Biochemist: The site mixes exposed hydrophobic side chains with acidic and basic ones, on helices and neighboring loops. How does a nanobody cover the greasy parts without stranding the charges?

The target is the protein component of ribonuclease P from Microbacteriaceae: MLDRAHRLALPTDFRRIIRRGTKQTSSLVVAYAAPSDRGLSRFGMVTSKAVGNAPTRNRVRRQLRAIAWEVKDNYSADFVIRALPAAAQSSWEELHTDVLRAIRTLGEQLQ

The starting nanobody, numbered sequentially along its chain, is: QVQLQESGGGLVQAGGSLRLSCAASGSIASINATGWYRQAPGKEREFVAAINKKGSISYADSVKGRFTISRDNAKNTVYLQMNSLKPEDTAVYYCAVLLFSRSVKRYWGQGTQVTVSS

Structure prediction before any mutation:
Amino acid sequence: MLDRAHRLALPTDFRRIIRRGTKQTSSLVVAYAAPSDRGLSRFGMVTSKAVGNAPTRNRVRRQLRAIAWEVKDNYSADFVIRALPAAAQSSWEELHTDVLRAIRTLGEQLQ
Amino acid sequence: QVQLQESGGGLVQAGGSLRLSCAASGSIASINATGWYRQAPGKEREFVAAINKKGSISYADSVKGRFTISRDNAKNTVYLQMNSLKPEDTAVYYCAVLLFSRSVKRYWGQGTQVTVSS
């Protein structure tokens, strides 16, 4: 769904965005964003063991990637989305709305 | 407000084809993505295909190569061409649009029944 060009891979990119980026916190996620020099947005998803076991973490990560796909072309910023434990218990609609609102807020702040 | 009108569902034999249409009207300038979802009895609603405002397209693995999503901007209509239909494609198909601007909101159509007989 979300292709490789729109994915963060390097630990140094995750650290930079979390440390130097702007932040939005909800009950379901913590989202971070920093300007991108690549002309397109990239997304990194963080699911710790607090979110659940491996199948649960993989499901939440897939949900976050599907959400990011819908707005991958709206900004030119790097995003990190960290799932909180409540994300694993949320409905698709709750997670979808919450994450998209965080992405919009962060993306508009950088424009 | 956005209104969605789905059409094109029906009964078809396995191996046949159907074309679904989703026409959008109202405050459509903010549509960021349009997608098709389906729900079979006793199952959760699942993603089928989507097209975003820049023309990027995504398909569920189960429909790749058989289904094609397309958009006619002049008619504000998104289509789902469904070929090589299988009984497991039987479901209610829903169109949904994402508005992504000053507000974030998803609008759903009423759904159209697709039934594939063996």

Structural biologist: At the outset, its CDR1 and CDR2 face the target stretch from Trp69 to Asn74, while CDR3 reaches the helix bearing the target's His96, Leu100 and Arg104. Every structure here, and every gain, loss or tie, is computed rather than measured. Each variant is compared with the parent, the best design so far.

Biochemist: Is the nanobody's Arg102 to Lys variant a stronger binder?

Structural biologist: No, it is predicted to bind about as well. This CDR3 residue hydrogen-bonds to the target's Arg104 through backbone, which lysine does equally well. The parent stays.

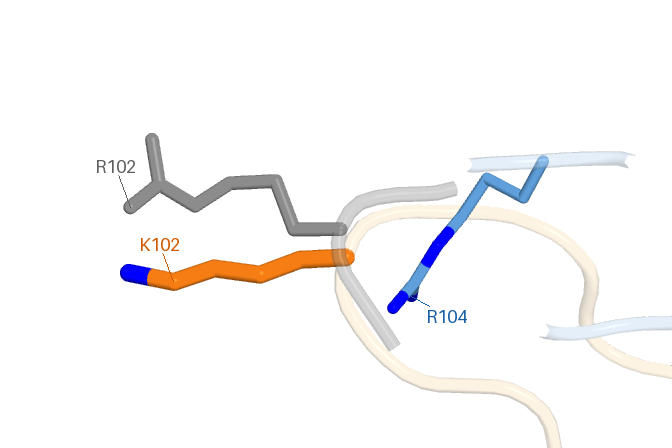
Arg102 to Lys near target Arg104, with the old side chain gray, the new one orange and target residues blue. Here and below, any dashes link polar atoms that lie close in one sampled model; the text counts only contacts that most of the models share.

Biochemist: Are Ala50 to Lys and Ser58 to Ala tolerated together without loss of affinity?

Structural biologist: No, much of the predicted affinity is lost. Both CDR2 residues rest against the target's Trp69 in the parent, and the variant has no reliable binding geometry. A long, charged lysine may not fit where alanine sits, but the pair doesn't separate the two effects.

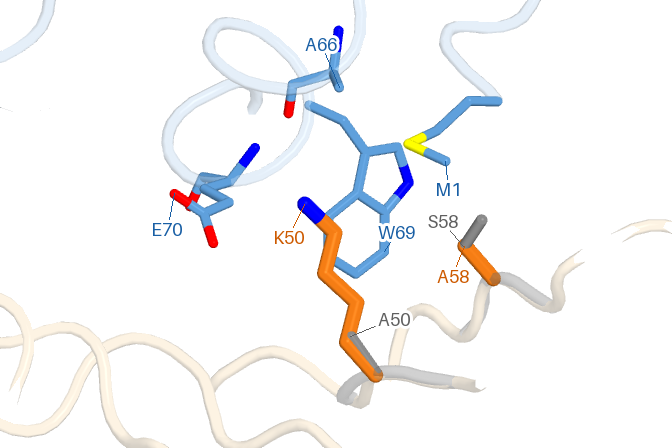
Ala50 to Lys and Ser58 to Ala, laid onto the parent's pose, with target Met1, Ala66, Trp69 and Glu70.

Biochemist: Ser58 to Ile: good idea or bad idea for binding?

Structural biologist: Neither, really. Modelled binding holds steady. Isoleucine keeps serine's contact with the target's Trp69 and also reaches its Met1, but the extra hydrophobic contact brings no clear gain, so the parent stands.

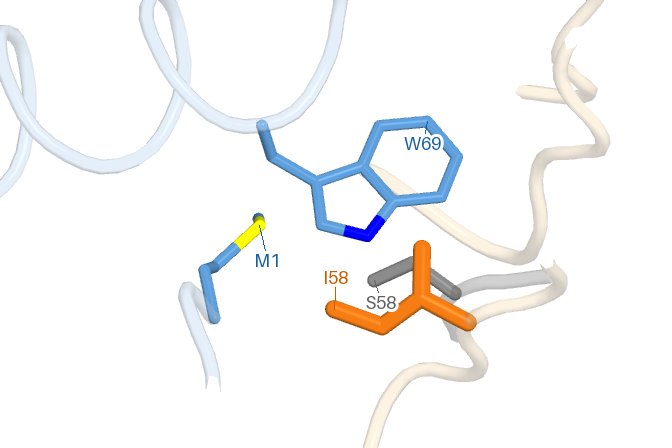
Ser58 to Ile beside target Met1 and Trp69.

Biochemist: Is Ser58 to Ala with Ser103 to Thr harmful or helpful to the complex?

Structural biologist: Helpful, by prediction, and this becomes the parent. Ala58 touches the target's Met1 as well as Trp69, while Thr103 in CDR3 only grazes the target's Arg104, as serine did. Neither substitution can take the credit alone. Since alanine is acceptable at 58 here, Lys50 looks the likelier cause of the earlier loss.

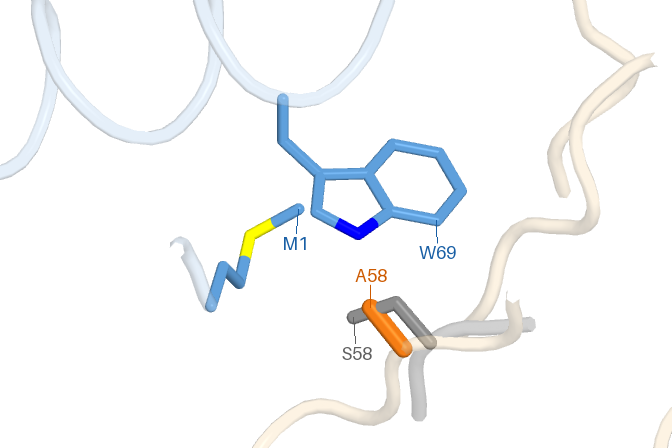
Ser58 to Ala beside target Met1 and Trp69.

Biochemist: Is the Arg106 to Ile variant a stronger binder?

Structural biologist: No, it is predicted to be weaker. In this parent, the CDR3 arginine lies against the target's Trp92 and His96 and hydrogen-bonds to the histidine. Isoleucine keeps only a nonpolar contact with His96. The lost contacts may matter in this setting, and arginine stays.

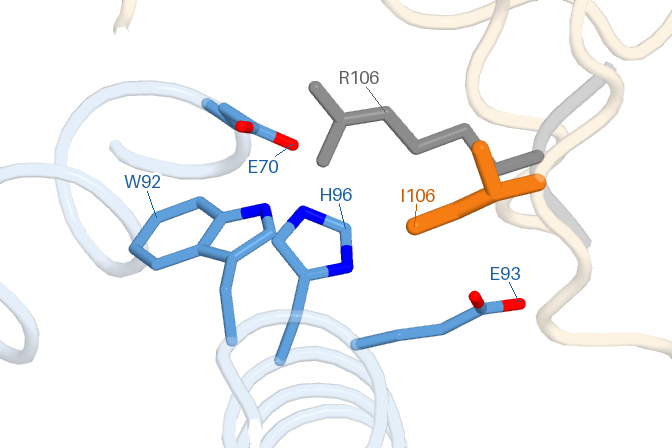
Arg106 to Ile with target Glu70, Trp92, Glu93 and His96.

Biochemist: Is Ser56 to Lys tolerated?

Structural biologist: No, computed affinity falls sharply. The CDR2 serine hydrogen-bonds to the target's Lys72, and with lysine the complex cannot be placed with confidence. Trading a short hydroxyl for a long positive side chain next to another lysine plausibly causes crowding and repulsion.

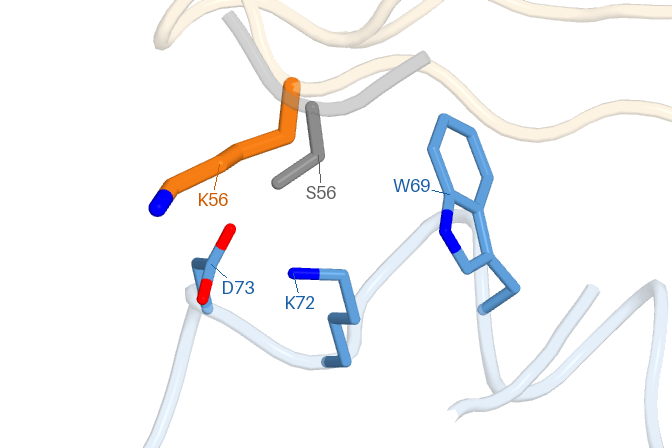
Ser56 to Lys with target Trp69, Lys72 and Asp73.

Biochemist: Ala50 to Ser: good idea or bad?

Structural biologist: Bad idea; predicted binding drops steeply. Serine still sits against the target's Trp69, so the contacts alone don't explain it. My inference is that this spot needs to be small and nonpolar, and that a hydroxyl pressed against the indole gives up water for little return. That would fit the lysine variant too.

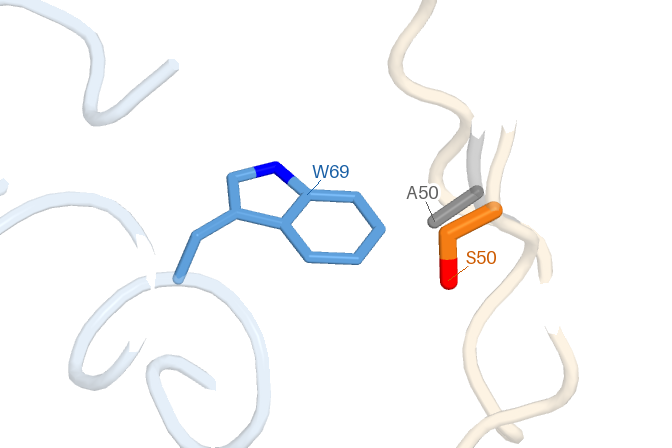
Ala50 to Ser against target Trp69.

Biochemist: Is the nanobody's Ser101 to Leu harmful or helpful?

Structural biologist: Neither; it is roughly neutral in the model. This CDR3 position keeps its backbone hydrogen bond to the target's Arg104. The neighboring nanobody Arg102 loses its own, at no evident net cost. Leucine is not carried forward.

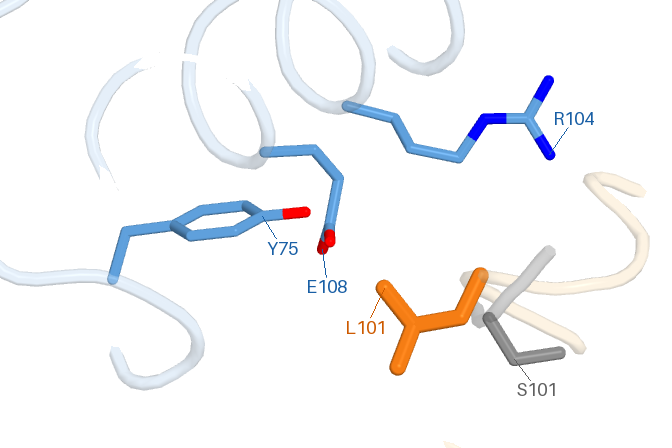
Ser101 to Leu with target Tyr75, Arg104 and Glu108.

Biochemist: Does Arg102 to Ser make a stronger binder?

Structural biologist: No, expected binding is about the same. Serine loses the backbone hydrogen bond and only brushes the target's Arg104, and the nanobody's Val104 also loses contact with that arginine. Taken with the lysine result, this suggests position 102 asks little of its side chain. The parent is unchanged.

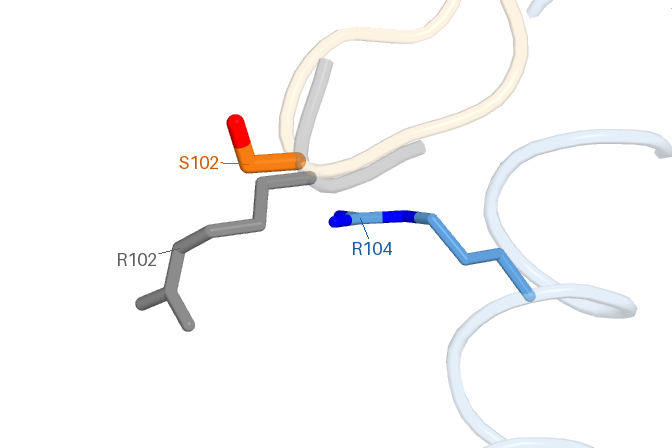
Ser102 replacing Arg102 near target Arg104.

Biochemist: Is the nanobody's Ser101 to Gly tolerated without loss of affinity?

Structural biologist: Yes, and predicted affinity even improves, making this the parent. The backbone hydrogen bond to the target's Arg104 persists, and no new contact accounts for the gain. Perhaps glycine lets the loop adopt a backbone shape less comfortable for either serine or leucine.

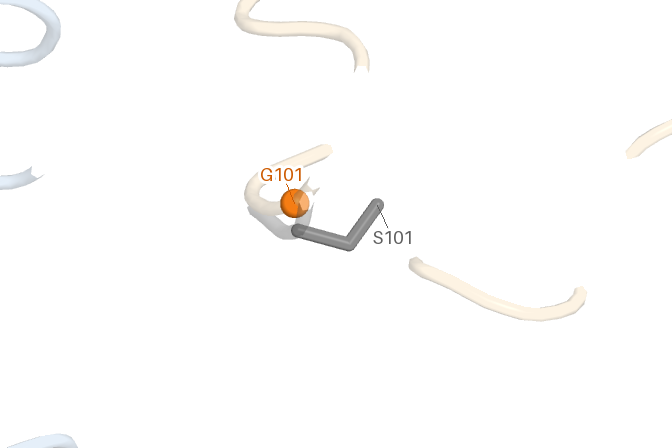
Ser101 to Gly, with no target residue close enough to be drawn.

Biochemist: What about the nanobody's Phe100 to Asn, good idea or bad?

Structural biologist: Bad idea; modelled binding drops a long way. The CDR3 phenyl ring nestles among the target's Val71, Asn74, Tyr75, Leu100 and Arg104, bridging both sides of the site. With asparagine, no dependable complex emerges. A small polar amide presumably cannot replace that broad hydrophobic surface.

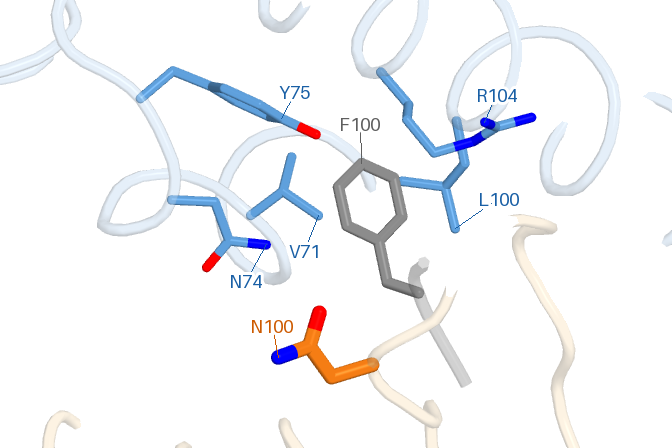
Phe100 to Asn among target Val71, Asn74, Tyr75, Leu100 and Arg104.

Biochemist: Is Asn52 to Gln harmful or helpful?

Structural biologist: Very harmful, the prediction says. The CDR2 asparagine lies against the target's Trp69 and hydrogen-bonds to its Asp73. Glutamine still touches Trp69, bonds to that residue's backbone and contacts the target's Lys72, but loses Asp73. The extra methylene seems to carry the amide away from the partner that suits it.

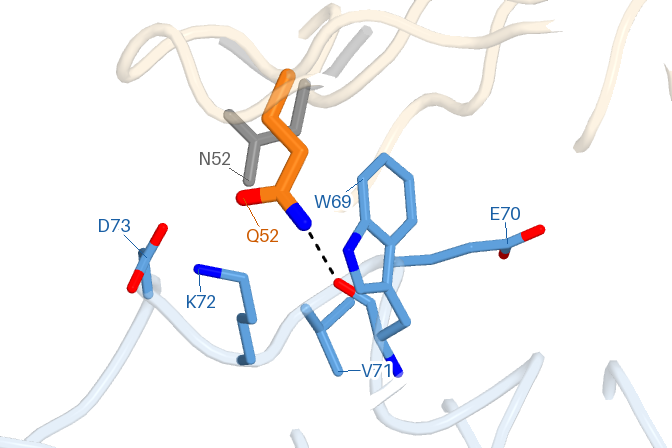
Asn52 to Gln with target Trp69, Lys72 and Asp73.

Biochemist: Is the Ala33 to Thr variant a stronger binder?

Structural biologist: Yes, it is predicted to be stronger, and becomes the parent. Alanine in CDR1 scarcely reaches the target's Glu70. Threonine fits against that residue and hydrogen-bonds to its backbone, so it probably fills spare room while giving its hydroxyl a partner.

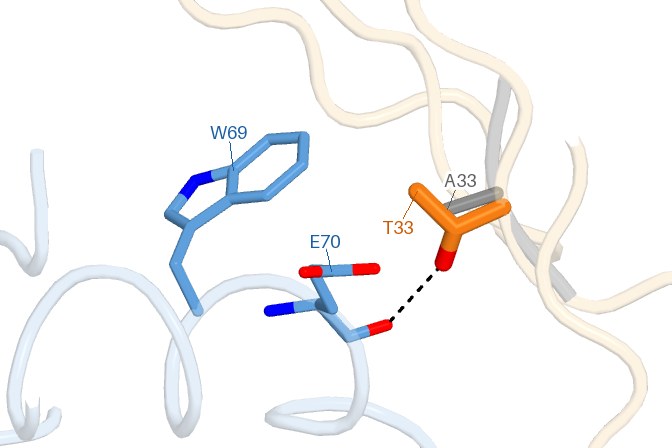
Ala33 to Thr beside target Trp69 and Glu70.

Biochemist: Is Leu98 to Asn tolerated?

Structural biologist: No, computed affinity is lost. The CDR3 leucine presses against the target's Glu70 and Leu100. Asparagine hydrogen-bonds to the target's Glu70 and His96 and touches the histidine, but lets go of Leu100. The new polar bonds apparently don't repay the lost hydrophobic fit.

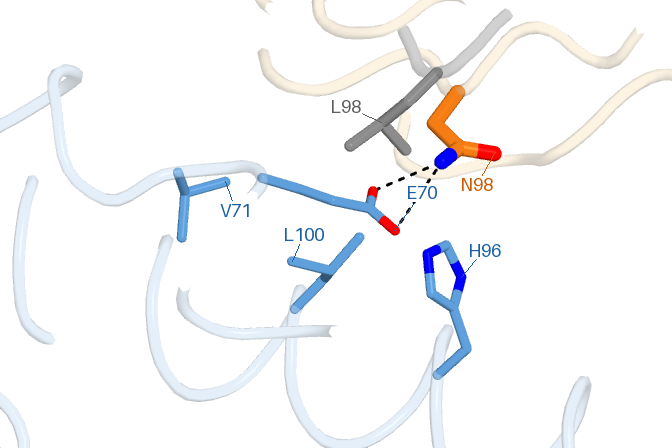
Leu98 to Asn with target Glu70, Val71, His96 and Leu100.

Biochemist: The nanobody's Ile57 to Thr together with Phe100 to Leu: good idea or bad?

Structural biologist: Bad idea; predicted binding falls heavily. Position 57 in CDR2 is at the fringe of the target's Trp69 either way. Leucine retains only the target's Val71 from the ring's former neighbors, and the nanobody's Arg106 loses a salt bridge to the target's Glu93. I suspect the missing ring, given the asparagine result, though this pair doesn't isolate it.

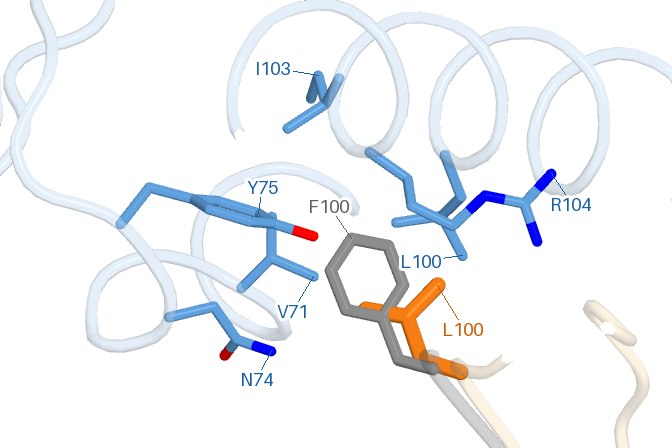
Phe100 to Leu among target Val71, Asn74, Tyr75, Leu100, Ile103 and Arg104.

Biochemist: On the current parent, is Arg106 to Ile harmful or helpful?

Structural biologist: Neither; this time it is computed to be roughly neutral. Arginine here forms salt bridges with the target's Glu70 and Glu93, and both touches and hydrogen-bonds to its His96. Isoleucine merely touches His96. The contacts don't explain why this costs so little now, so the arginine's value seems to depend on the surrounding design. It stays.

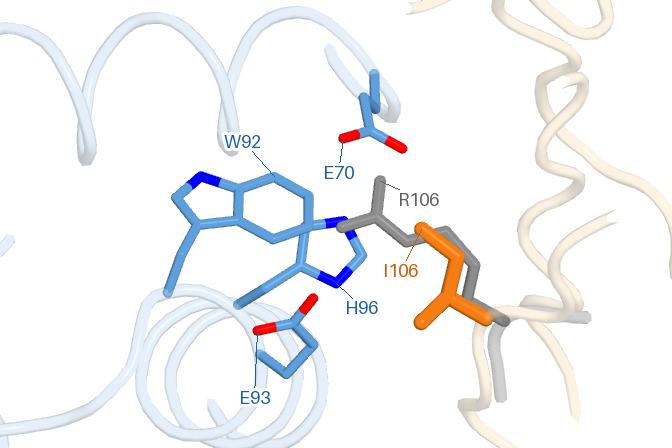
Arg106 to Ile in the current parent, with target Glu70, Trp92, Glu93 and His96.

Biochemist: Is the Leu98 to Phe variant a stronger binder?

Structural biologist: No, it is predicted to be far weaker. Where leucine fits against the target's Glu70 and Leu100, phenylalanine leaves no trustworthy bound arrangement. The rigid ring is probably too bulky. Alongside asparagine, it suggests that both size and nonpolar character matter here.

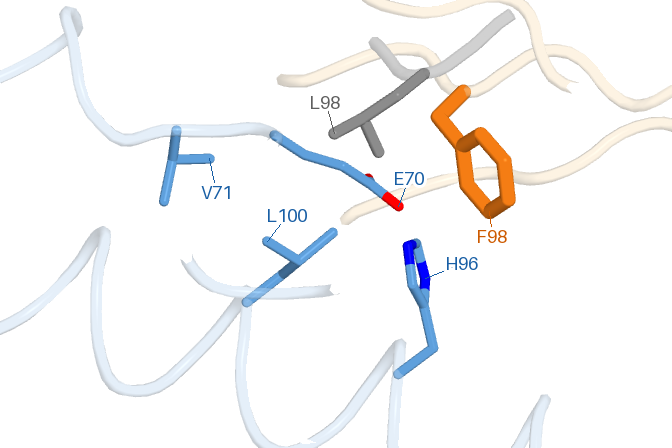
Leu98 to Phe with target Glu70, Val71, His96 and Leu100.

Biochemist: Which design comes out best overall?

Structural biologist: The one carrying Ala33 to Thr, Ser58 to Ala, Ser101 to Gly and Ser103 to Thr. It is predicted to bind far better than the start, with a confidently modelled interface.

Its sequence is: QVQLQESGGGLVQAGGSLRLSCAASGSIASINTTGWYRQAPGKEREFVAAINKKGSIAYADSVKGRFTISRDNAKNTVYLQMNSLKPEDTAVYYCAVLLFGRTVKRYWGQGTQVTVSS

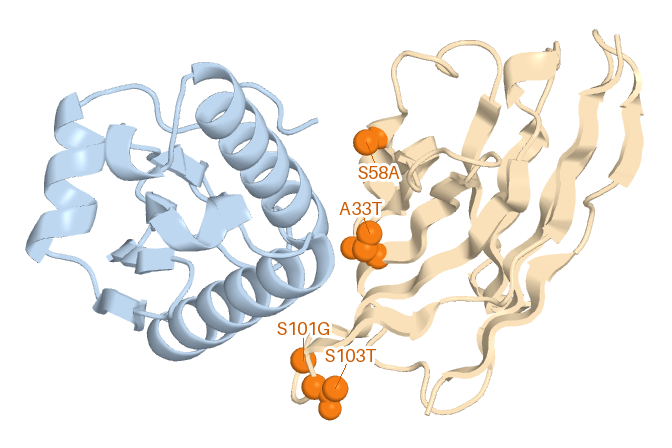
The final complex, with the target pale blue, the nanobody pale orange and side chains that differ from the start as orange spheres.

Biochemist: So what does this target want from a binder?

Structural biologist: The predictions favor a closely fitted nonpolar core: an aromatic ring at nanobody position 100, between the target's Val71, Tyr75 and Leu100; leucine at 98; and alanine at 50 against the target's Trp69. Around it they favor short polar side chains on the nanobody, with Thr33 reaching the target's Glu70 backbone, Asn52 its Asp73, and Ser56 its Lys72 and Asp73.

Glycine is preferred at nanobody position 101, where the bond to the target's Arg104 runs through backbone. Ala58 and Thr103 are supported as a pair. Position 102 is permissive, and arginine at 106 is the safer choice, though its advantage varies.

The predictions argue against polar residues at nanobody positions 50, 98 and 100, a ring at 98, a longer amide at 52 and lysine at 56. On this surface, an added hydrogen bond seems to pay only when the existing fit survives.